Interviewer: The target is the DIX domain of human dishevelled homolog DVL-1: MAETKIIYHMDEEETPYLVKLPVAPERVTLADFKNVLSNRPVHAYKFFFKSMDQDFGVVKEEIFDDNAKLPCFNGRVVSWLVLAE

The starting binder is an antibody Fv: VH: QVQLVESGGGVVRPGRSLRLSCAASGFTFSNYNMNWVRQAPGKGLEWVAYISRDGSEKYYRDSVKGRFTISRDDSKNTLYLQMNSLRTEDTAVYYCARLVRLPANLIPENPPQSVWGLGTTVTVSS VL: DIVMTQSPLSLSVTPGEPASISCRSSQSLVASDGSTYLDWYLQKPGHSPQLLIYLVSRRASGVPDRFSGSGSGTEYTLKISRVEAEDVGVYYCMQQSQYPYTFGQGTKLEIK

Backbone model:
Amino acid sequence: MAETKIIYHMDEEETPYLVKLPVAPERVTLADFKNVLSNRPVHAYKFFFKSMDQDFGVVKEEIFDDNAKLPCFNGRVVSWLVLAE
Amino acid sequence: QVQLVESGGGVVRPGRSLRLSCAASGFTFSNYNMNWVRQAPGKGLEWVAYISRDGSEKYYRDSVKGRFTISRDDSKNTLYLQMNSLRTEDTAVYYCARLVRLPANLIPENPPQSVWGLGTTVTVSS
Amino acid sequence: DIVMTQSPLSLSVTPGEPASISCRSSQSLVASDGSTYLDWYLQKPGHSPQLLIYLVSRRASGVPDRFSGSGSGTEYTLKISRVEAEDVGVYYCMQQSQYPYTFGQGTKLEIK
């Protein structure tokens, strides 16, 4: 069974959260991630993801397109949710 | 230690040629786009030319286009500026520069910094 | 070409007091990717330029937090909250939103 692990950090909280999605890592989208965050006001957050940029190395990449595939780093998706404003 | 060192400047008459070199050290030169920036005596900064890290894209300011050629040799960690048909208005200190240009949706783990050499002086006079 | 216009061209400041430099572009600096490639540089006397601010408001590595940038569209400002003796030199705004890249004409900051 295909599965994606997402480790995410909320704002300034020190302890990250883990969710598992029944979607292969190469297909998981921002919409898939938002769907499992029913206990959060997801519209109030910017979503950043750990990514490897060919020009700048390891970066936090903001993704706002719900259809965008999420970057995978060492077999996992790592995210930061930051309050907008 | 990240460093850029320019050389090849000098005093020449109008219509002559010079080739500037810029030796890079302390970073992986082949990963970076590179620029030449010049500064005429007592004047401000003026961008001259750009080359992409793979060498496939080159851009020039209009006043040097067709006369100057930017190039790189990644095996020697060296950036070049071939300056032909030099004019008195080309008189300046020439800087080799690694500029910072990243899109706003990317936040690098460490803040970046630009890298500049000390410059090499080109004087074009009769 | 995008013309970058700075004001003032010269500024004399007492140490510890604030300073503000403005930069106006002849057209919007918002690039096709939505980024605003507006930078600020300091060239200290006898030195090469040093990046202070990139993407309007982000401080480069090693730049003290007394330097801040703001602005949008065609109007941009660099602020120094408390000027120190080492801040003397010429400040330039620069755009990398389209070729050719262009600088402002410079603002000389001196200590009174």

Where do they meet?

Designer: Every complex here is a computer model, and every outcome a prediction drawn from it rather than a measurement. H: and L: mark the antibody's heavy and light chains, each numbered sequentially, and target residues have no prefix.

CDR-H3 lies along a target strand, where H:N105 and H:I107 form backbone hydrogen bonds with E62 and K60. H:I107 also rests against F48, H:L106 against D53 and E61, and H:E109 against V58. In the adjoining target loop, H:L102 meets F56, while H:R53 of CDR-H2 reaches Q54 and D55.

Interviewer: What does H:N105Q/H:I107W do?

Designer: The predicted effect is strongly negative. The original residues hold the backbone at E62 and K60, but with both enlarged, the antibody has no reliable placement. Crowding is possible, though this design cannot separate the two changes.

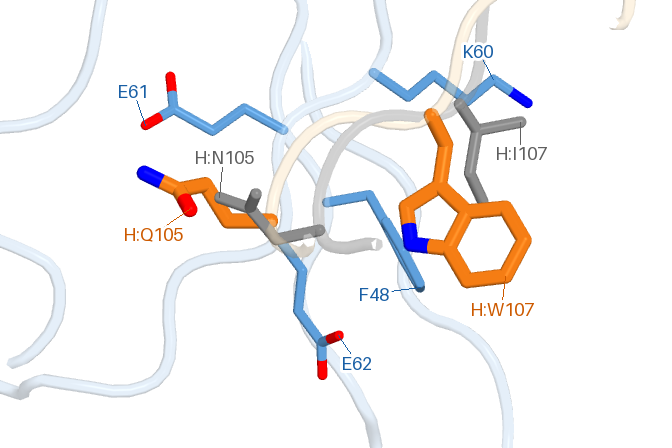
H:N105Q/H:I107W with old side chains in gray, new ones in orange, and target residues F48, K60, E61 and E62 in blue. Here and below, any dashes link polar atoms that lie close in one sampled model; the text goes by what most predictions agree on, which may be fewer bonds.

Interviewer: And H:R53Y, in CDR-H2?

Designer: It scores far below the start. Arginine offers a hydrogen bond to Q54 and a salt bridge to D55, while tyrosine yields no dependable model of the complex. Losing the positive charge opposite D55 is a plausible cause.

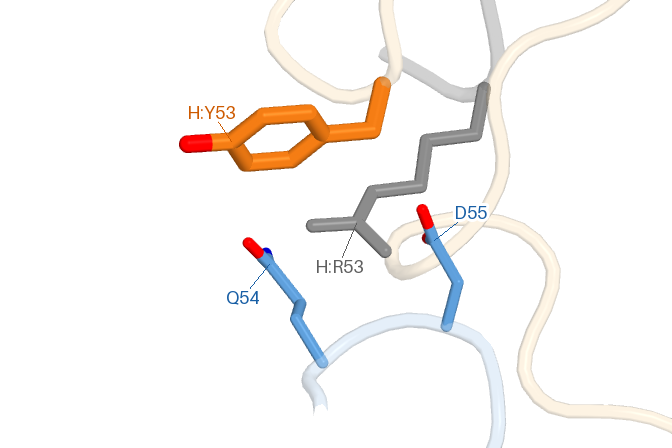
H:R53Y beside target Q54 and D55.

Interviewer: What about H:N105H?

Designer: It ranks higher and becomes the working design. Histidine keeps asparagine's backbone bond to E62, and neighboring H:L106 gains contact with F56. The benefit may be indirect, through how the loop sits.

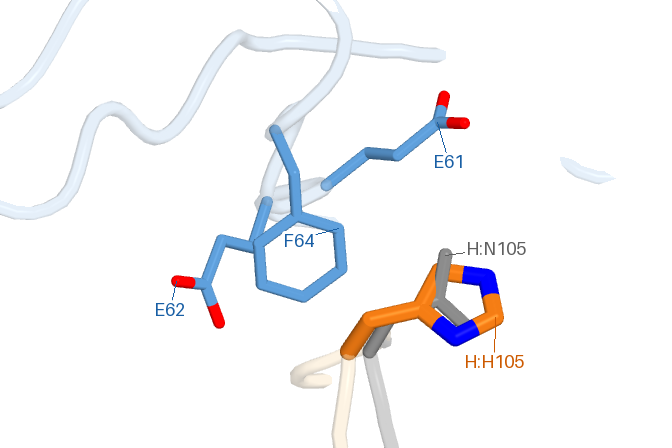
H:N105H with target E61, E62 and F64.

Interviewer: With that histidine in place, how does H:E109L fare?

Designer: It is expected to be a much weaker binder. In the working design, the glutamate lies against V58 and bonds to its backbone. With leucine the binding position is uncertain, so no new contacts explain the drop.

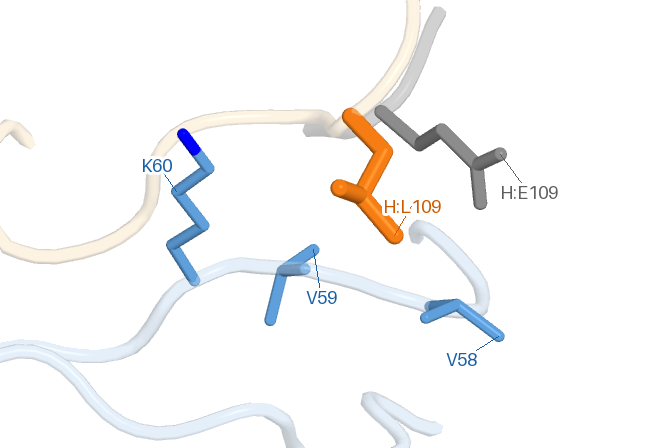
H:E109L near target V58, V59 and K60.

Interviewer: And next door, H:P108F?

Designer: That ranks far lower. Proline only grazes F56, V58 and V59, yet phenylalanine leaves no convincing arrangement. Perhaps this part of the loop lacks room for a large ring.

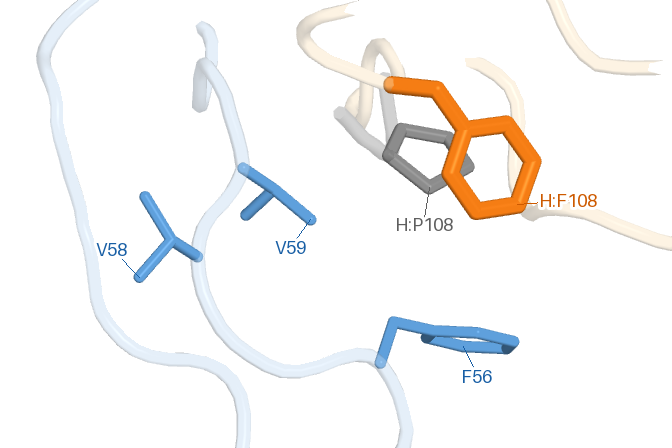
H:P108F with target F56, V58 and V59.

Interviewer: What happens with L:S97L, in CDR-L3?

Designer: The ranking is essentially unchanged, and serine stays. Neither residue touches the target consistently, which fits a neutral result.

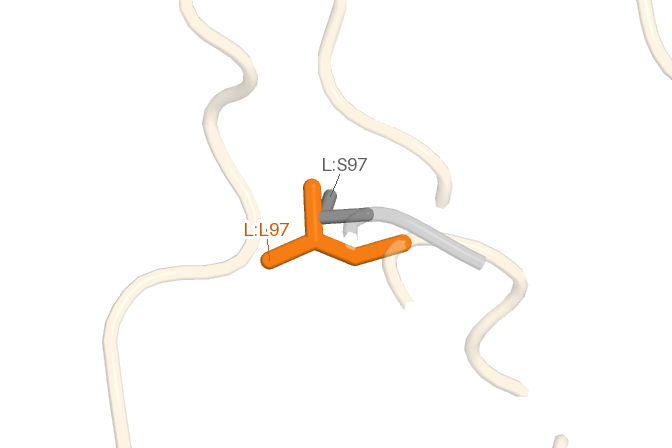
L:S97L, with no target residue close enough to draw.

Interviewer: Back in CDR-H3, what does H:I107Y do?

Designer: The modelled interaction gets weaker. Tyrosine retains the F48 contact and the K60 backbone bond, while H:R53 gains contact with Q54 and H:H105 with E61. However, H:L106 leaves F56, and H:E109 loses both its packing and its backbone bond with V58. The ring seems to fit at its neighbors' expense.

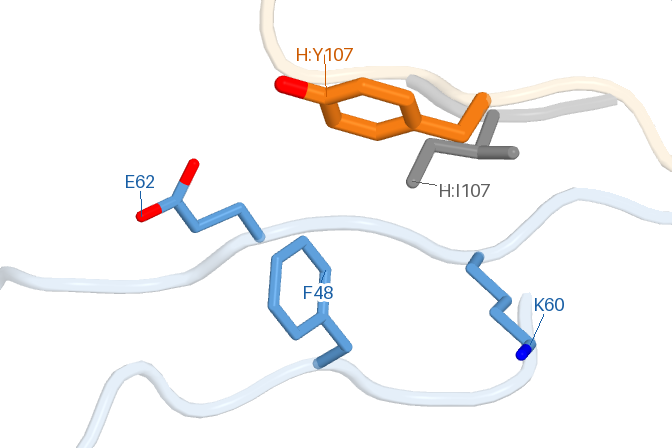
H:I107Y alongside target F48, K60 and E62.

Interviewer: How about H:L106R?

Designer: It scores far below the working design. Leucine lies against F56 and E61. Arginine gives up F56, touches V59 and E61, and forms salt bridges with D53 and E61, while H:Y32 and H:N33 gain hydrogen bonds to D55. Those additions look attractive and don't explain the result. Possibly they fail to repay the cost of stripping water from charged groups and losing leucine's fit.

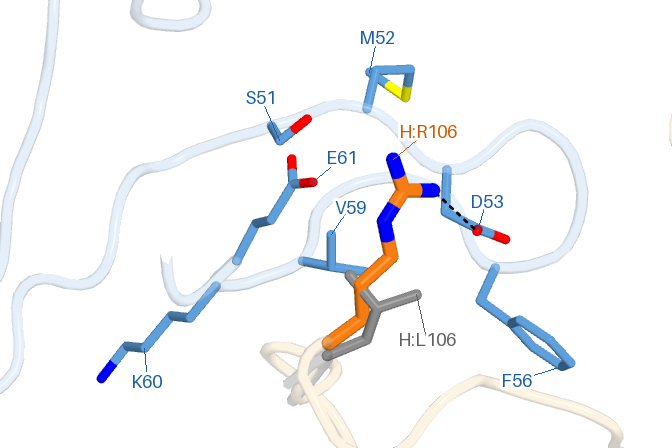
H:L106R among target residues including D53, F56, V59 and E61.

Interviewer: And H:L106I?

Designer: The predicted effect is large and negative. Where leucine meets F56 and E61, its isomer gives no trustworthy placement. Isoleucine branches closer to the backbone, which suggests that shape matters here as well as hydrophobicity.

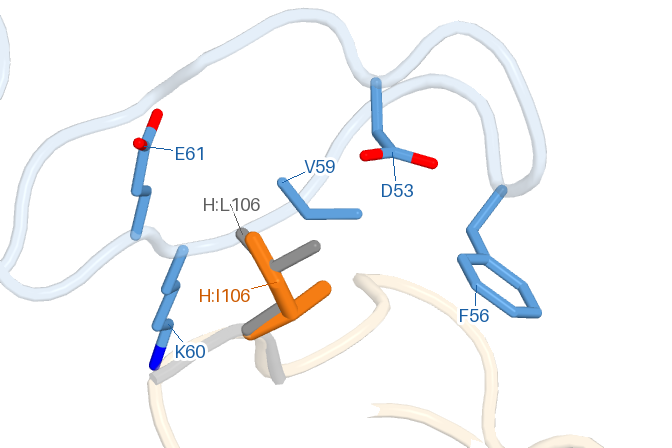
H:L106I with target D53, F56, V59, K60 and E61.

Interviewer: What does H:P108V give?

Designer: It ranks about level, so proline remains. Valine still brushes F56 and V59, though no longer V58. H:P103 gains contact with F56 as H:E109 loses its hold on V58, and the two may offset each other.

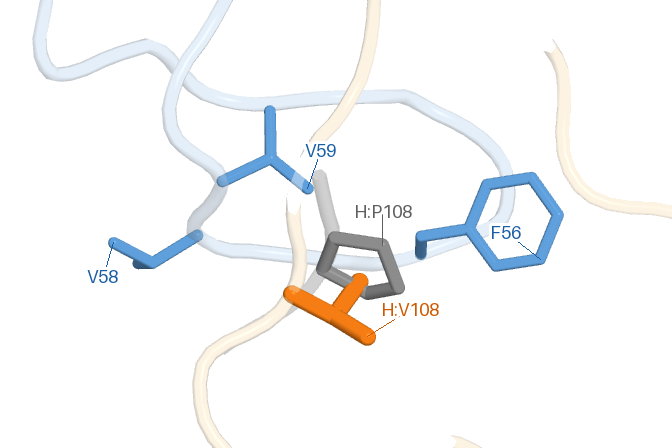
H:P108V near target F56, V58 and V59.

Interviewer: How does H:R53H compare with the working design?

Designer: It is expected to be a far weaker binder. Arginine pairs with D55, whereas histidine leaves the complex poorly defined. Histidine is shorter and mostly neutral, so, as with tyrosine, the likely loss is a positive charge that reaches the aspartate.

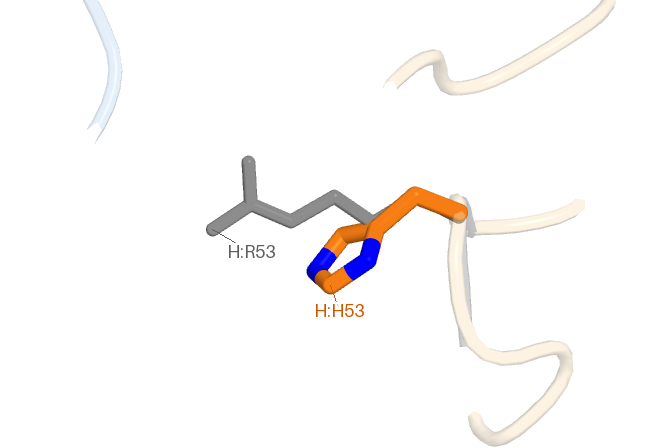
H:R53H, with the old binder laid onto the new pose and no target residue close enough to draw.

Interviewer: What about H:R101K/H:L102M, in CDR-H3?

Designer: The modelled interaction gets stronger, and both changes join H:N105H in the working design. Lysine only skims F56, as arginine does, and methionine takes over leucine's contact with that ring. H:P103 now meets F56 too. Flexible methionine may let the loop settle around the ring, but neither change is tested alone.

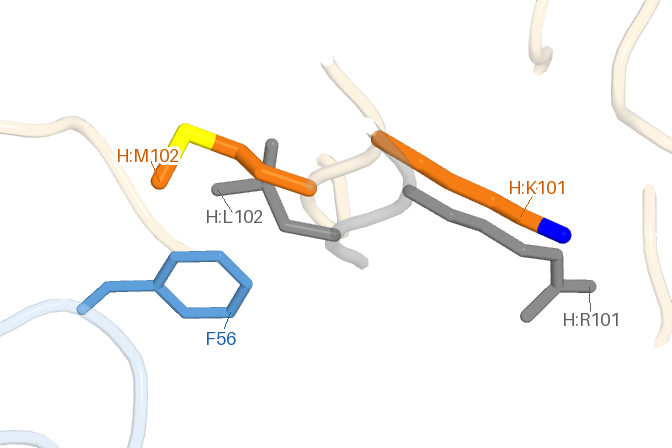
H:R101K/H:L102M beside target F56.

Interviewer: And H:E109W on that background?

Designer: It scores above the working design and is carried forward. Glutamate here supplies only the backbone bond to V58. Tryptophan keeps that bond and spreads across K50, V58, V59, K60 and W80. Its broad ring probably suits this surface of valines, an aromatic side chain and the hydrocarbon stems of lysines.

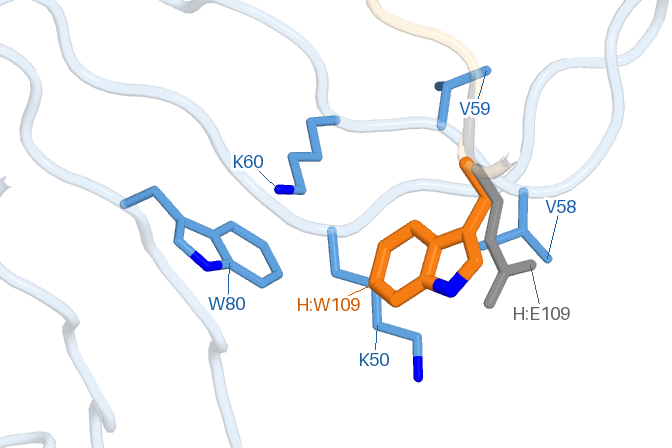
H:E109W with target K50, V58, V59, K60 and W80.

Interviewer: From there, what does H:W109L/H:Q113S do?

Designer: It ranks lower. Leucine keeps V58 and K60 but loses K50, V59, W80 and the backbone bond. Position H:113, also in CDR-H3, has no lasting target contact with either residue. That points toward the leucine without isolating it.

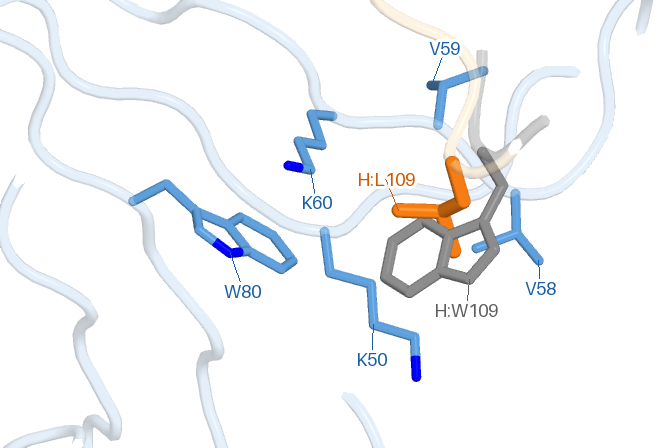
H:W109L beside target K50, V58, V59, K60 and W80.

Interviewer: How does H:I107Q fare?

Designer: The modelled interaction gets much weaker. Glutamine preserves the F48 contact and K60 backbone bond, but H:L106 loses contact with D53 and H:W109 its backbone bond to V58. A polar amide is probably a poor substitute for isoleucine against a phenyl ring.

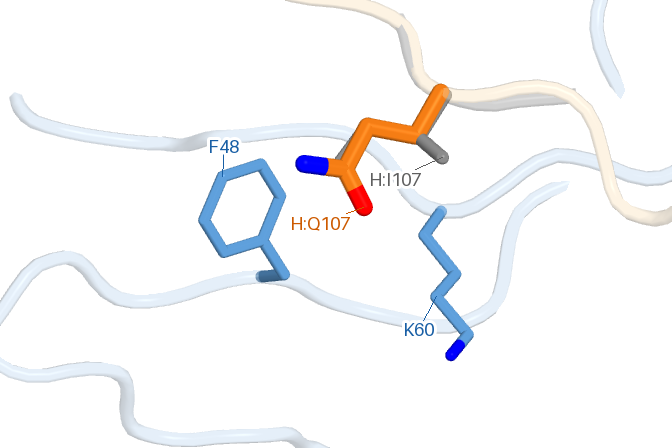
H:I107Q with target F48 and K60.

Interviewer: And H:W109I?

Designer: It ranks far lower. Isoleucine touches V58, V59 and K60 but misses K50 and W80 and lacks the V58 backbone bond. H:L106 also comes away from D53. A compact, branched side chain apparently cannot span this patch.

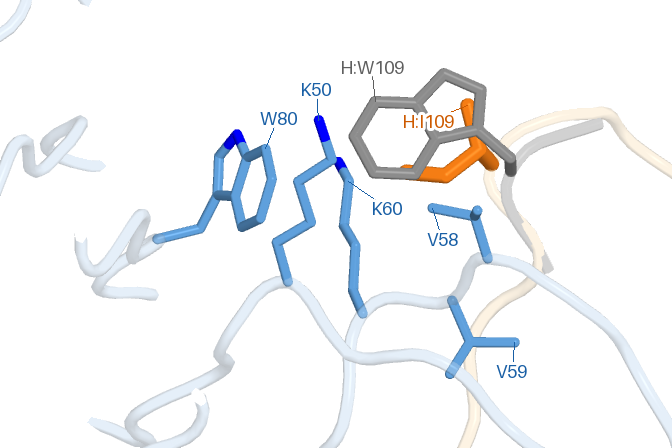
H:W109I near target K50, V58, V59, K60 and W80.

Interviewer: What about H:I107W as a single change?

Designer: Its predicted effect is strongly negative. Tryptophan keeps the F48 contact and K60 backbone bond and adds packing against K60, so the contacts don't account for the loss. Taken with tyrosine, it suggests that large rings fit poorly here.

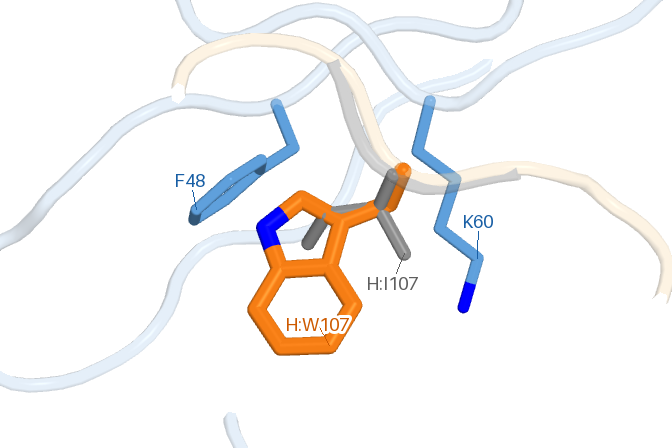
H:I107W beside target F48 and K60.

Interviewer: And H:W109L by itself?

Designer: It scores below the working design. Leucine reaches V58, K60 and W80 but loses K50, V59 and the backbone bond. Added packing of H:R53 against D55 and H:I107 against K60 apparently doesn't compensate. The leucine is therefore enough to lower the ranking without H:Q113S.

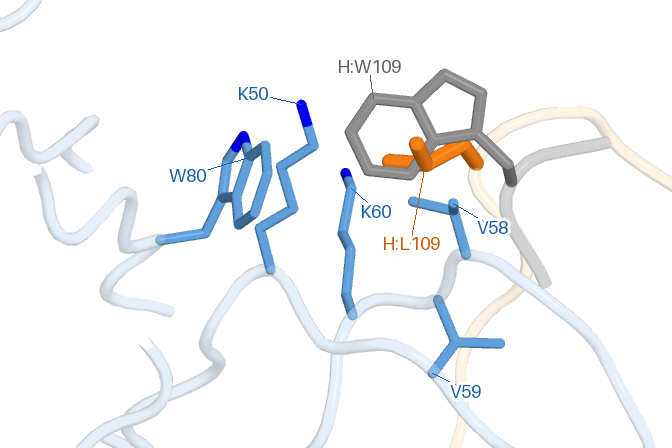
H:W109L with target K50, V58, V59, K60 and W80.

Interviewer: Which design ranks highest overall?

Designer: The one carrying H:R101K/H:L102M/H:N105H/H:E109W. It is expected to be a much stronger binder than the start, with moderate confidence in its modelled interface.

Its sequence is: VH: QVQLVESGGGVVRPGRSLRLSCAASGFTFSNYNMNWVRQAPGKGLEWVAYISRDGSEKYYRDSVKGRFTISRDDSKNTLYLQMNSLRTEDTAVYYCARLVKMPAHLIPWNPPQSVWGLGTTVTVSS VL: DIVMTQSPLSLSVTPGEPASISCRSSQSLVASDGSTYLDWYLQKPGHSPQLLIYLVSRRASGVPDRFSGSGSGTEYTLKISRVEAEDVGVYYCMQQSQYPYTFGQGTKLEIK

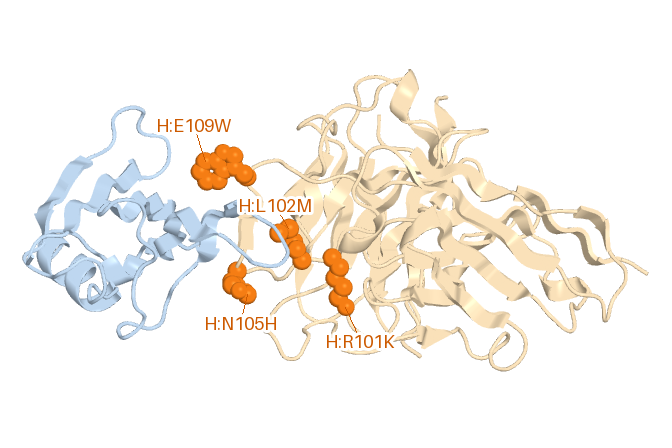
The whole final complex, with the target pale blue, the binder pale orange, and side chains that differ from the start as orange spheres.

Interviewer: What does this target want from a binder?

Designer: The predictions favor a CDR-H3 whose backbone pairs with E62, K60 and V58 through positions H:105, H:107 and H:109. Along that stretch they prefer histidine at H:105, leucine at H:106 against D53, F56 and E61, isoleucine at H:107 against F48, and tryptophan at H:109 reaching K50 and W80. They also favor nonpolar cover for F56 from H:M102 and H:P103, modelled alongside H:K101, and a long, positive side chain at H:53 opposite D55.

They disfavor tyrosine or histidine at H:53, arginine or isoleucine at H:106, large rings or a polar amide at H:107, phenylalanine at H:108, and smaller aliphatic side chains at H:109. Extra contacts alone are a poor guide: the favored side chains fit their own patch while leaving the loop's backbone pairing intact.